# Antibody recognition of a fungal TUDOR domain-containing protein

The target is the hypervirulence associated protein TUDOR domain-containing protein from Eurotiales, possibly a single domain of it.

Target sequence: MSAERVKDKKGENINEGDHVYTRYRGGSHEGEVEKIVRDQAEADEENVANPPKVIFTDQHGHQVAHNPSTLEKIG

Starting antibody Fv, numbered sequentially along each chain: VH: QVQLQESGPGLVKPSETLSLTCTVSGGSIDSDKNQWTWIRQSPGKGLEWIGHIYYSGSTNYNPSLKSRLTISIDTSKTQFSLKLSSVTAADTAIYYCVRLSLLDQGDIWGQGTMVTVSS VL: DIQMTQSPSSLSASVGDRVTITCQASQDVDVFLNWYQQKPGKAPKLLIYDASILQTGVPSRFSGSGSGTDFTFTISSLQPEDIATYFCQHYDTTGEAFGGGTKVEIK

Predicted complex (target, then binder):
């Protein structure tokens, strides 16, 4: 069963290991994609809400979850 | 079931320091998955973000308040706090503590506490 | 500082009416804009984040749209429990700011 592709704000595919960036409160978050959450079952498992979500650890060591459409793939 | 409650004096004299504590119950404060936040609301300025602190102790402050502002966290008491020095009547507001989730689990607001700055 | 201009400041409508509220940012804020509801005597409640994404548990009659500088919040069919003040709020690398609010009343 193929996974549904999630896309960044520019329409580029996001995959695990990609480097992503977004604005956020107090600055920005960027890091390497750890998990792509595509449905509610995965969201429950990962303790996030409103799939789809992209989970990564930001440059300050905080685990964050963001909508794919707010992310910019930069690596 | 996580609940936040503000506490502190409701009346503060001009030029003194406003000091508030937010007590977190029904959950822990000991992970870097949240921004522990202060927001205030006044008739003159409406809603205004004050700043937030992470479990690690890192902070971000509203630039307009930064020179007078300290936000602290005490994980052993499951509390975080606000100190705002040299207050004026412009600091009169309802002060809210808020848990903002970094994992998009929504926000949790305290009930708010009214602080009046009066000479 | 980015200024948020919210309109109207108040409105009165009948149950079932479509209600539209707008926010305009003085600078491009991309999609980093939220909408809050505040009922009398209560703390604000997040309804919509990232311009258009409905928070969990929020009724589907609420929606948001826009990007850049112009944003719209819509209640498709106003209900009595929607009496509240509604606020937009942007956030970015320099901070956060709220709009002045729109008080919604039922005729």
């Amino acid at each position: 069963m193929s996974a549904e592709r999630v896309k960044d704000k520019k329409g580029e595919n996001i995959n695990e290991g990609d480097h992503v960036y977004t604005r956020y409160r107090g600055g920005s978050h960027e890091g390497e994609v750890e998990k792509i959450v595509r449905d509610q079952a995965e969201a429950d498992e990962e303790n996030v809400a409103n799939p789809p979500k992209v989970i990564f650890t930001d440059q300050h060591g905080h685990q964050v979850a963001h909508n794919p459409s707010t992310l910019e793939k930069i690596g | 079931q996580v609940q936040l409650q503000e506490s502190g004096p409701g009346l503060v004299k001009p030029s003194e320091t406003l000091s508030l504590t937010c007590t977190v119950s029904g959950g822990s404060i000991d992970s870097d998955k949240n921004q522990w936040t202060w927001i205030r609301q006044s008739p003159g300025k409406g809603l205004e973000w004050i700043g937030h602190i992470y479990y690690s102790g890192s902070t971000n402050y509203n630039p307009s308040l930064k020179s007078r502002l300290t936000i602290s966290i005490d994980t052993s008491k499951t509390q975080f706090s606000l100190k705002l020095s040299s207050v004026t009547a412009a600091d009169t507001a309802i002060y809210y503590c808020v848990r903002l989730s970094l994992l998009d689990q929504g926000d949790i607001w305290g009930q708010g506490t009214m602080v009046t700055v009066s000479s | 500082d980015i200024q948020m201009t919210q309109s109207p400041s108040s409105l009165s409508a009948s149950v079932g009416d479509r209600v539209t509220i707008t926010c305009q940012a003085s600078q491009d804020v991309d999609v980093f804009l939220n909408w809050y509801q505040q009922k009398p005597g209560k703390a604000p409640k997040l309804l919509i984040y990232d311009a258009s994404i409905l928070q969990t548990g929020v009724p589907s009659r609420f929606s948001g749209s826009g990007s850049g500088t112009d944003f719209t919040f819509t209640i498709s069919s106003l209900q009595p429990e929607d009496i509240a003040t509604y606020f937009c709020q942007h956030y970015d690398t320099t901070g956060e700011a709220f709009g002045g609010g729109t008080k919604v009343e039922i005729k």

All structures and changes in binding described here are computational predictions, judged by a score for the modelled interface rather than by experiment.

## Trial 1: heavy-chain L103W, light-chain D28P and T93M

This combination is far inferior by the score to the starting design, the first template. Heavy-chain L103 rests against target V48, Q63, V64 and A65, light-chain T93 lies on target G27, and light-chain D28 grazes target R23. The mutant cannot be placed reliably on the target. Tryptophan may be too bulky for the leucine's site, or proline may distort CDR-L1, but no mutation is tested alone.

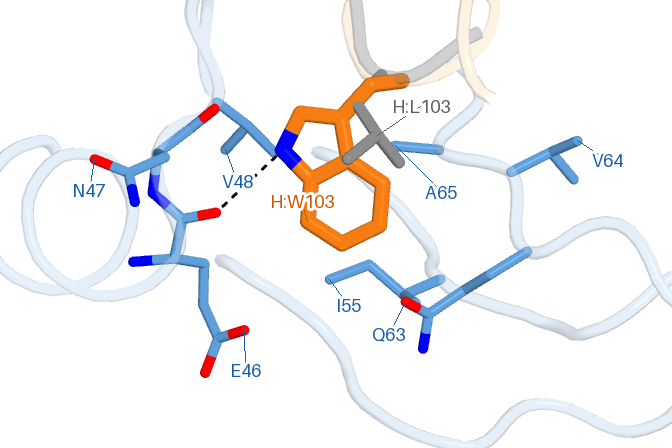
Heavy-chain L103W near target V48, Q63, V64 and A65, with the old side chain gray, the new one orange and target residues blue. Dashes in these pictures mark polar contacts in a single prediction; the description keeps to bonds found in a majority of the models.

## Trial 2: heavy-chain Y54R, light-chain D50S and Y91E

By the score, these mutations are greatly inferior to the template. Heavy-chain Y54 leans on target H62, light-chain D50 on target T70, and light-chain Y91 on target Y24 and R25. No dependable pose emerges afterward. Trading two aromatic rings for flexible, charged side chains plausibly removes important packing surface.

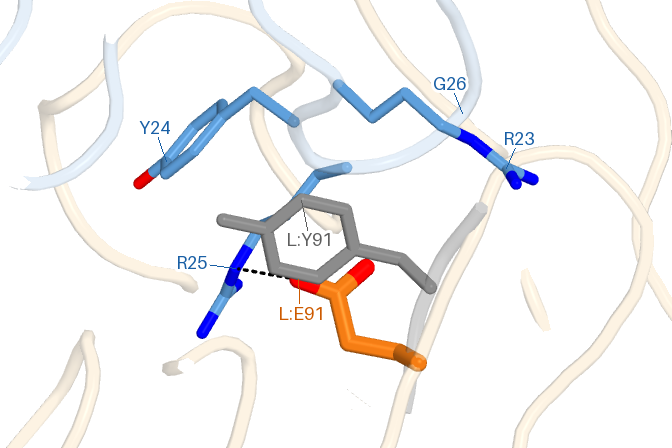
Light-chain Y91E beside target R23, Y24, R25 and G26.

## Trial 3: light-chain T93D

T93D is superior by the score and is carried forward in the template. In CDR-L3, threonine merely rests on target G27, whereas the aspartate residue forms a backbone-to-backbone hydrogen bond with it. Light-chain D92 gains a similar bond to target G26, and heavy-chain Y54 a hydrogen bond to target H29.

Since the new CDR-L3 bonds use the main chain, aspartate probably helps by favoring a suitable loop shape. The design advances even though heavy-chain D104 loses its salt bridge to target K53.

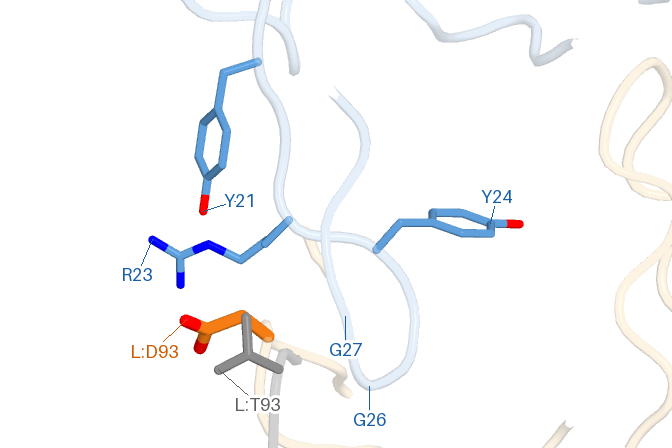
Light-chain T93D with target R23, Y24, G26 and G27.

## Trial 4: heavy-chain N34D

The N34D mutant is inferior by the score. Neither residue at this CDR-H1 position keeps a steady contact with the target, so contacts do not explain the result. An indirect effect of the added charge on the loop is possible.

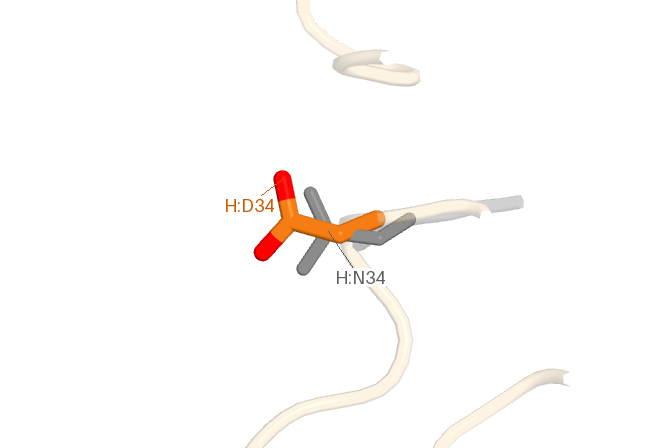
Heavy-chain N34D, with no target residue near enough to be drawn.

## Trial 5: light-chain D93S

Serine proves inferior to aspartate by the score. It packs against target G27, as threonine did, without the backbone hydrogen bond. The bonds from heavy-chain Y54 to target H29 and heavy-chain S56 to target H62 also disappear, while the salt bridge from heavy-chain D104 to target K53 returns. Both hydroxyl side chains thus seem to favor a similar, less favorable arrangement.

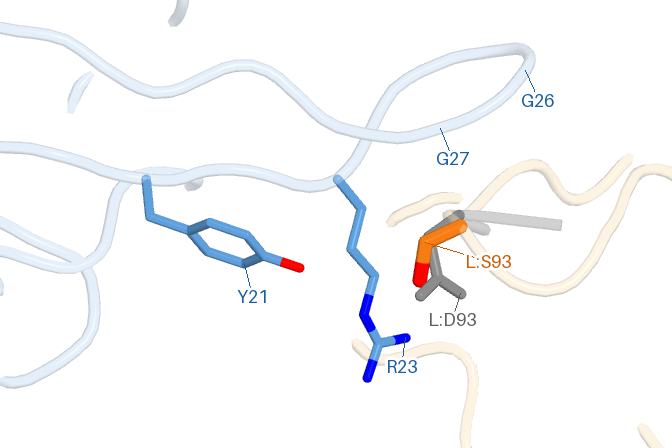
Light-chain D93S with target Y21, R23, G26 and G27.

## Trial 6: heavy-chain D32N, L103M and D104N

Together these mutations are superior by the score, and all three enter the template. In CDR-H1, D32 only brushes the target strand from G61 to Q63. Its replacement, N32, hydrogen-bonds to the backbone of target G61, packs on target H62 and pairs backbones with target Q63. In CDR-H3, M103 keeps leucine's contacts with target V48, Q63 and V64 and also reaches target I55 and A65. Heavy-chain N104 stays against target V48 and adds a hydrogen bond to target N47.

An amide can donate hydrogen bonds that a carboxylate cannot, and flexible methionine can follow an uneven surface. Either property may help, but the credit belongs to the set.

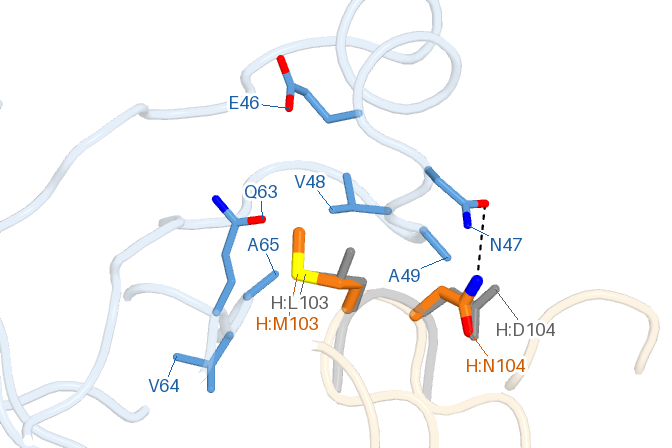
Heavy-chain L103M and D104N among target N47, V48, Q63, V64 and A65.

## Trial 7: heavy-chain Q35R

Q35R is markedly inferior by the score. The glutamine makes only glancing contact with target Y24 and R25, yet arginine leaves the complex without a credible pose. A longer, positive side chain probably crowds this site and repels target R25.

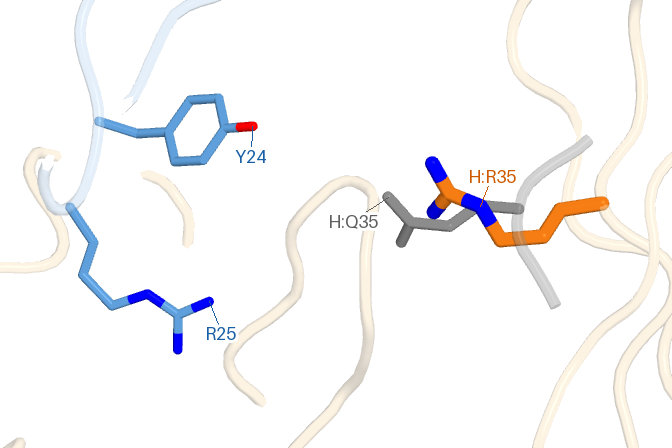
Heavy-chain Q35R next to target Y24 and R25.

## Trial 8: heavy-chain S56D

By the score, S56D is inferior to the template. Both side chains hydrogen-bond to target H62, but neighbors in CDR-H2 lose their bonds: heavy-chain H52 to the backbone of target R25, and heavy-chain Y54 to target H29. Aspartate may keep the local interaction at the cost of shifting the loop.

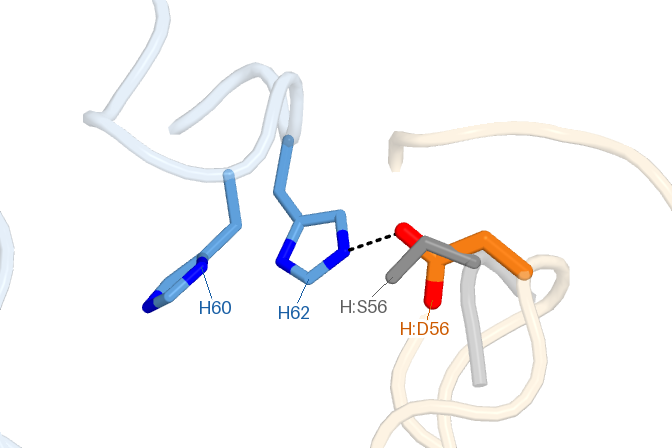
Heavy-chain S56D near target H60 and H62.

## Trial 9: heavy-chain H52E, light-chain F32D and Y91R

This variant is inferior by a wide margin in the score. In the template, heavy-chain H52 bonds to the backbone of target R25, light-chain F32 packs on target R23 and T70, and light-chain Y91 covers target R23 to R25. None of the charged replacements holds a steady contact. Although two are acids placed near target arginines, the set apparently cannot replace the fit of the rings.

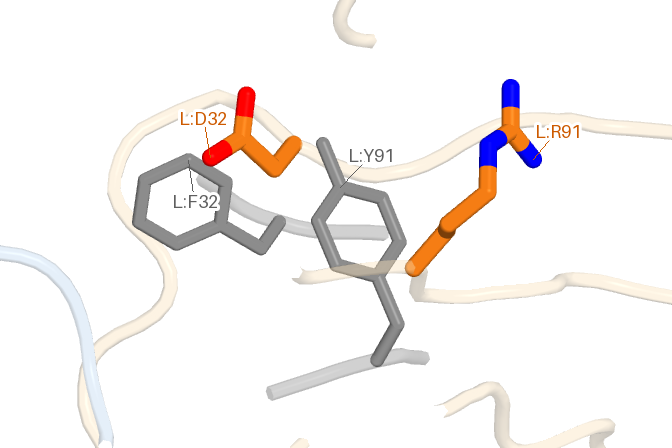
Light-chain Y91R and F32D, with the old binder laid onto the new pose and no target residue close enough to show.

## Trial 10: heavy-chain Y54W

Tryptophan is far inferior to tyrosine by the score. It still packs on target H62 but loses the hydrogen bond to target H29. Heavy-chain N32 and Y55 also lose their packing on target H62, and heavy-chain H52 its bond to target R25. Aromatic character is evidently not enough: the site seems to need tyrosine's hydroxyl, its smaller ring, or both.

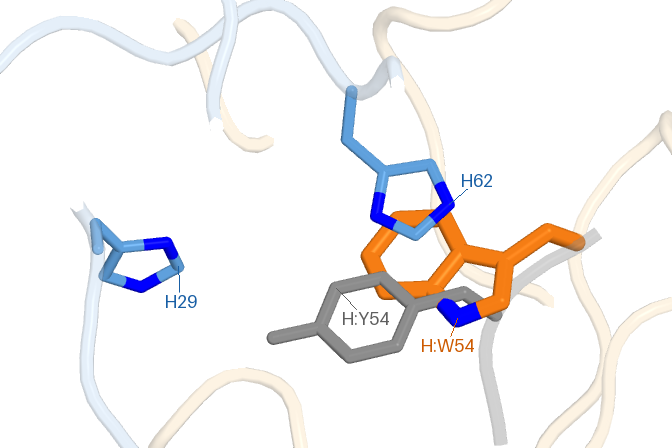
Heavy-chain Y54W with target H29 and H62.

## Trial 11: light-chain V31I

V31I is superior by the score and joins the template. Valine scarcely reaches target T70, while isoleucine packs against both S69 and T70 in a short target helix. One extra carbon probably fills a gap beside CDR-L1 while preserving the branched shape.

Light-chain D50 also gains a hydrogen bond to target N67. Heavy-chain Q105 exchanges its bond to target Y24 for one to the backbone of target A65, and heavy-chain M103 loses contact with target V48.

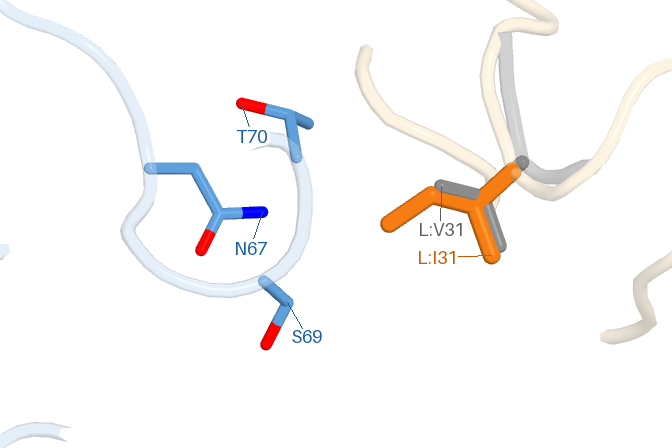
Light-chain V31I against target N67, S69 and T70.

## Trial 12: heavy-chain S56H and N104S, light-chain F32N

The score rates this trio inferior. Heavy-chain H56 preserves serine's contacts with target H62 and adds a bond to the backbone of target H60. However, heavy-chain S104 gives up asparagine's packing on target V48, and light-chain N32 only skims target R23 and T70, where phenylalanine packs. The lost packing may outweigh the added bond.

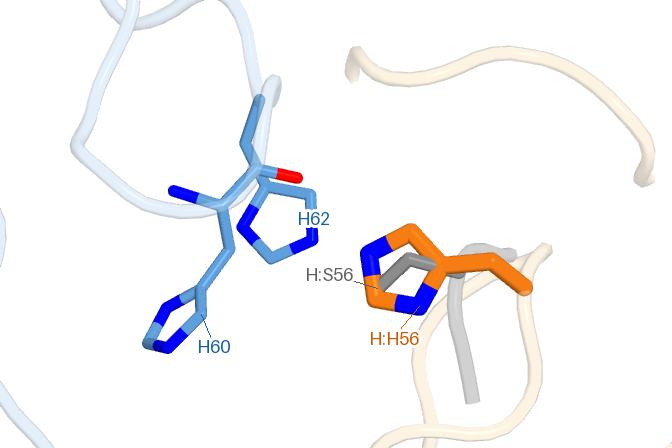
Heavy-chain S56H beside target H60 and H62.

## Trial 13: light-chain F32V, Y49F and L54F

These mutations are inferior to the template by the score. Light-chain V32 falls short of target R23 and hardly meets target T70. At light-chain framework position 49, removing the hydroxyl eliminates hydrogen bonds to target N50 and K53. Light-chain F54 also lacks leucine's backbone bond to target N50. Each change gives up an interaction, so their separate costs are unknown.

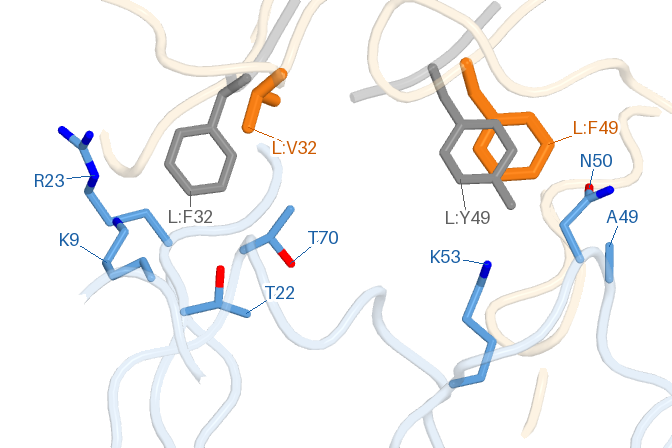
Light-chain Y49F and F32V with target R23, N50, K53 and T70.

## Trial 14: light-chain D92N

Asparagine is inferior here by the score. It retains the backbone bond to target G26, adds another to target R25 and packs on target R23, so the contacts do not account for the decline. Aspartate's negative charge may matter near these two arginines, even without a salt bridge.

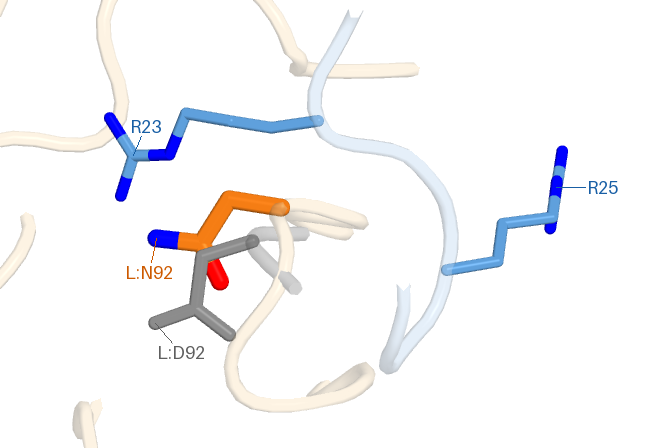
Light-chain D92N near target R23 and R25.

## Trial 15: light-chain D50L, I53E and Y91R

By the score, this design is much inferior. In the template, light-chain D50 bonds to target N67 and packs on target T70, light-chain I53 rests on target N50 and N67, and light-chain Y91 lies along target R23 to R25. The mutant's placement is too uncertain to assign contacts. Swapping polar and nonpolar roles in CDR-L2 could be harmful, as could setting an arginine beside the target's own.

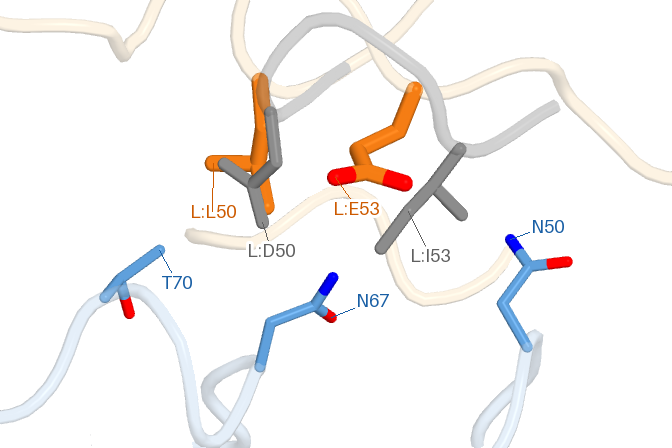
Light-chain D50L and I53E with target N50, N67 and T70.

## Trial 16: heavy-chain L102I and M103L, light-chain F32M

This combination is far inferior by the score. Heavy-chain I102 keeps leucine's packing on target Y24 and V64 and its backbone bond to target A65, and adds target H29. Light-chain M32 keeps phenylalanine's partners, while heavy-chain L103 no longer reaches target I55.

Elsewhere, backbone bonds to target Q63 and A65 are lost from heavy-chain N32 and Q105, respectively. Small changes in shape may disturb the fit along this strand, though the contacts only partly explain so large a drop.

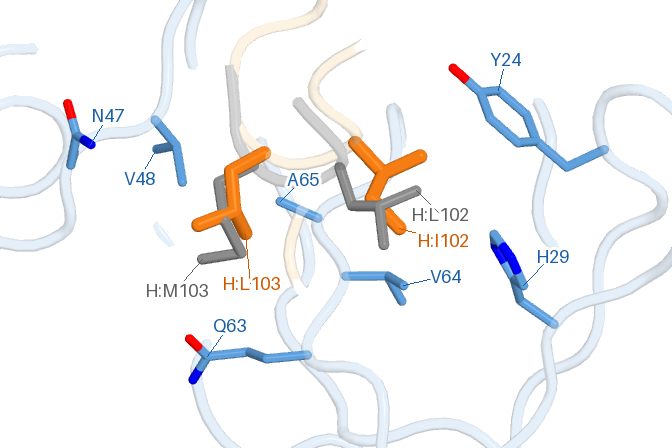
Heavy-chain M103L and L102I with target Y24, H29, Q63, V64 and A65.

## What the target wants from a binder

The best design is the template from trial 11, carrying heavy-chain D32N, L103M and D104N and light-chain V31I and T93D. It is far superior to the start by the score, and its interface is predicted with confidence.

Final sequence: VH: QVQLQESGPGLVKPSETLSLTCTVSGGSIDSNKNQWTWIRQSPGKGLEWIGHIYYSGSTNYNPSLKSRLTISIDTSKTQFSLKLSSVTAADTAIYYCVRLSLMNQGDIWGQGTMVTVSS VL: DIQMTQSPSSLSASVGDRVTITCQASQDVDIFLNWYQQKPGKAPKLLIYDASILQTGVPSRFSGSGSGTDFTFTISSLQPEDIATYFCQHYDDTGEAFGGGTKVEIK

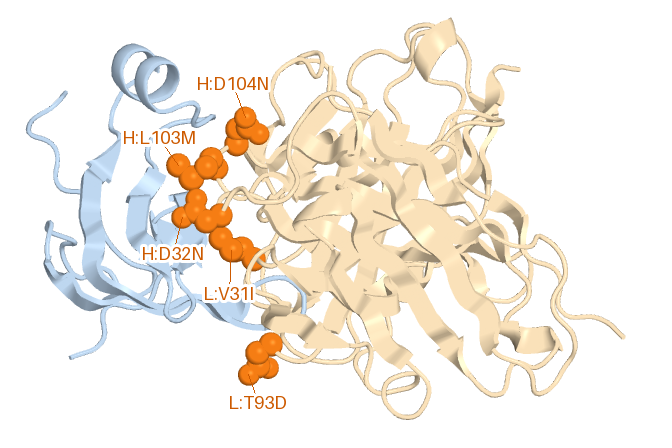
The final complex, with the target pale blue, the binder pale orange and side chains that differ from the start as orange spheres.

Around target R23 to G27, the predictions favor aromatic packing supported by acidic residues. Light-chain F32 and Y91 supply the rings, light-chain E96 forms a salt bridge with target R25, and heavy-chain H52 bonds to that arginine's backbone. Aspartate is preferred at light-chain 92 and 93, although D93 has no steady contact in the final model. Nearby, light-chain D30 pairs with target K9.

Along target G61 to A65, they favor backbone hydrogen bonds and flexible hydrophobic packing, provided by heavy-chain N32, L102, M103 and Q105, with N104 against target V48. Heavy-chain Y54 and the small S56 suit target H29 and H62. On the light chain, I31 fits target S69 and T70, while polar Y49 and D50 engage target N50, K53 and N67.

The predictions disfavor arginine close to target R25, tryptophan at heavy-chain 54, and aspartate at heavy-chain 34 or 56. Every design replacing light-chain F32 or Y91 also fares worse, though always with other mutations present. Overall, they favor modest changes in reach and hydrogen bonding that leave the aromatic contacts intact.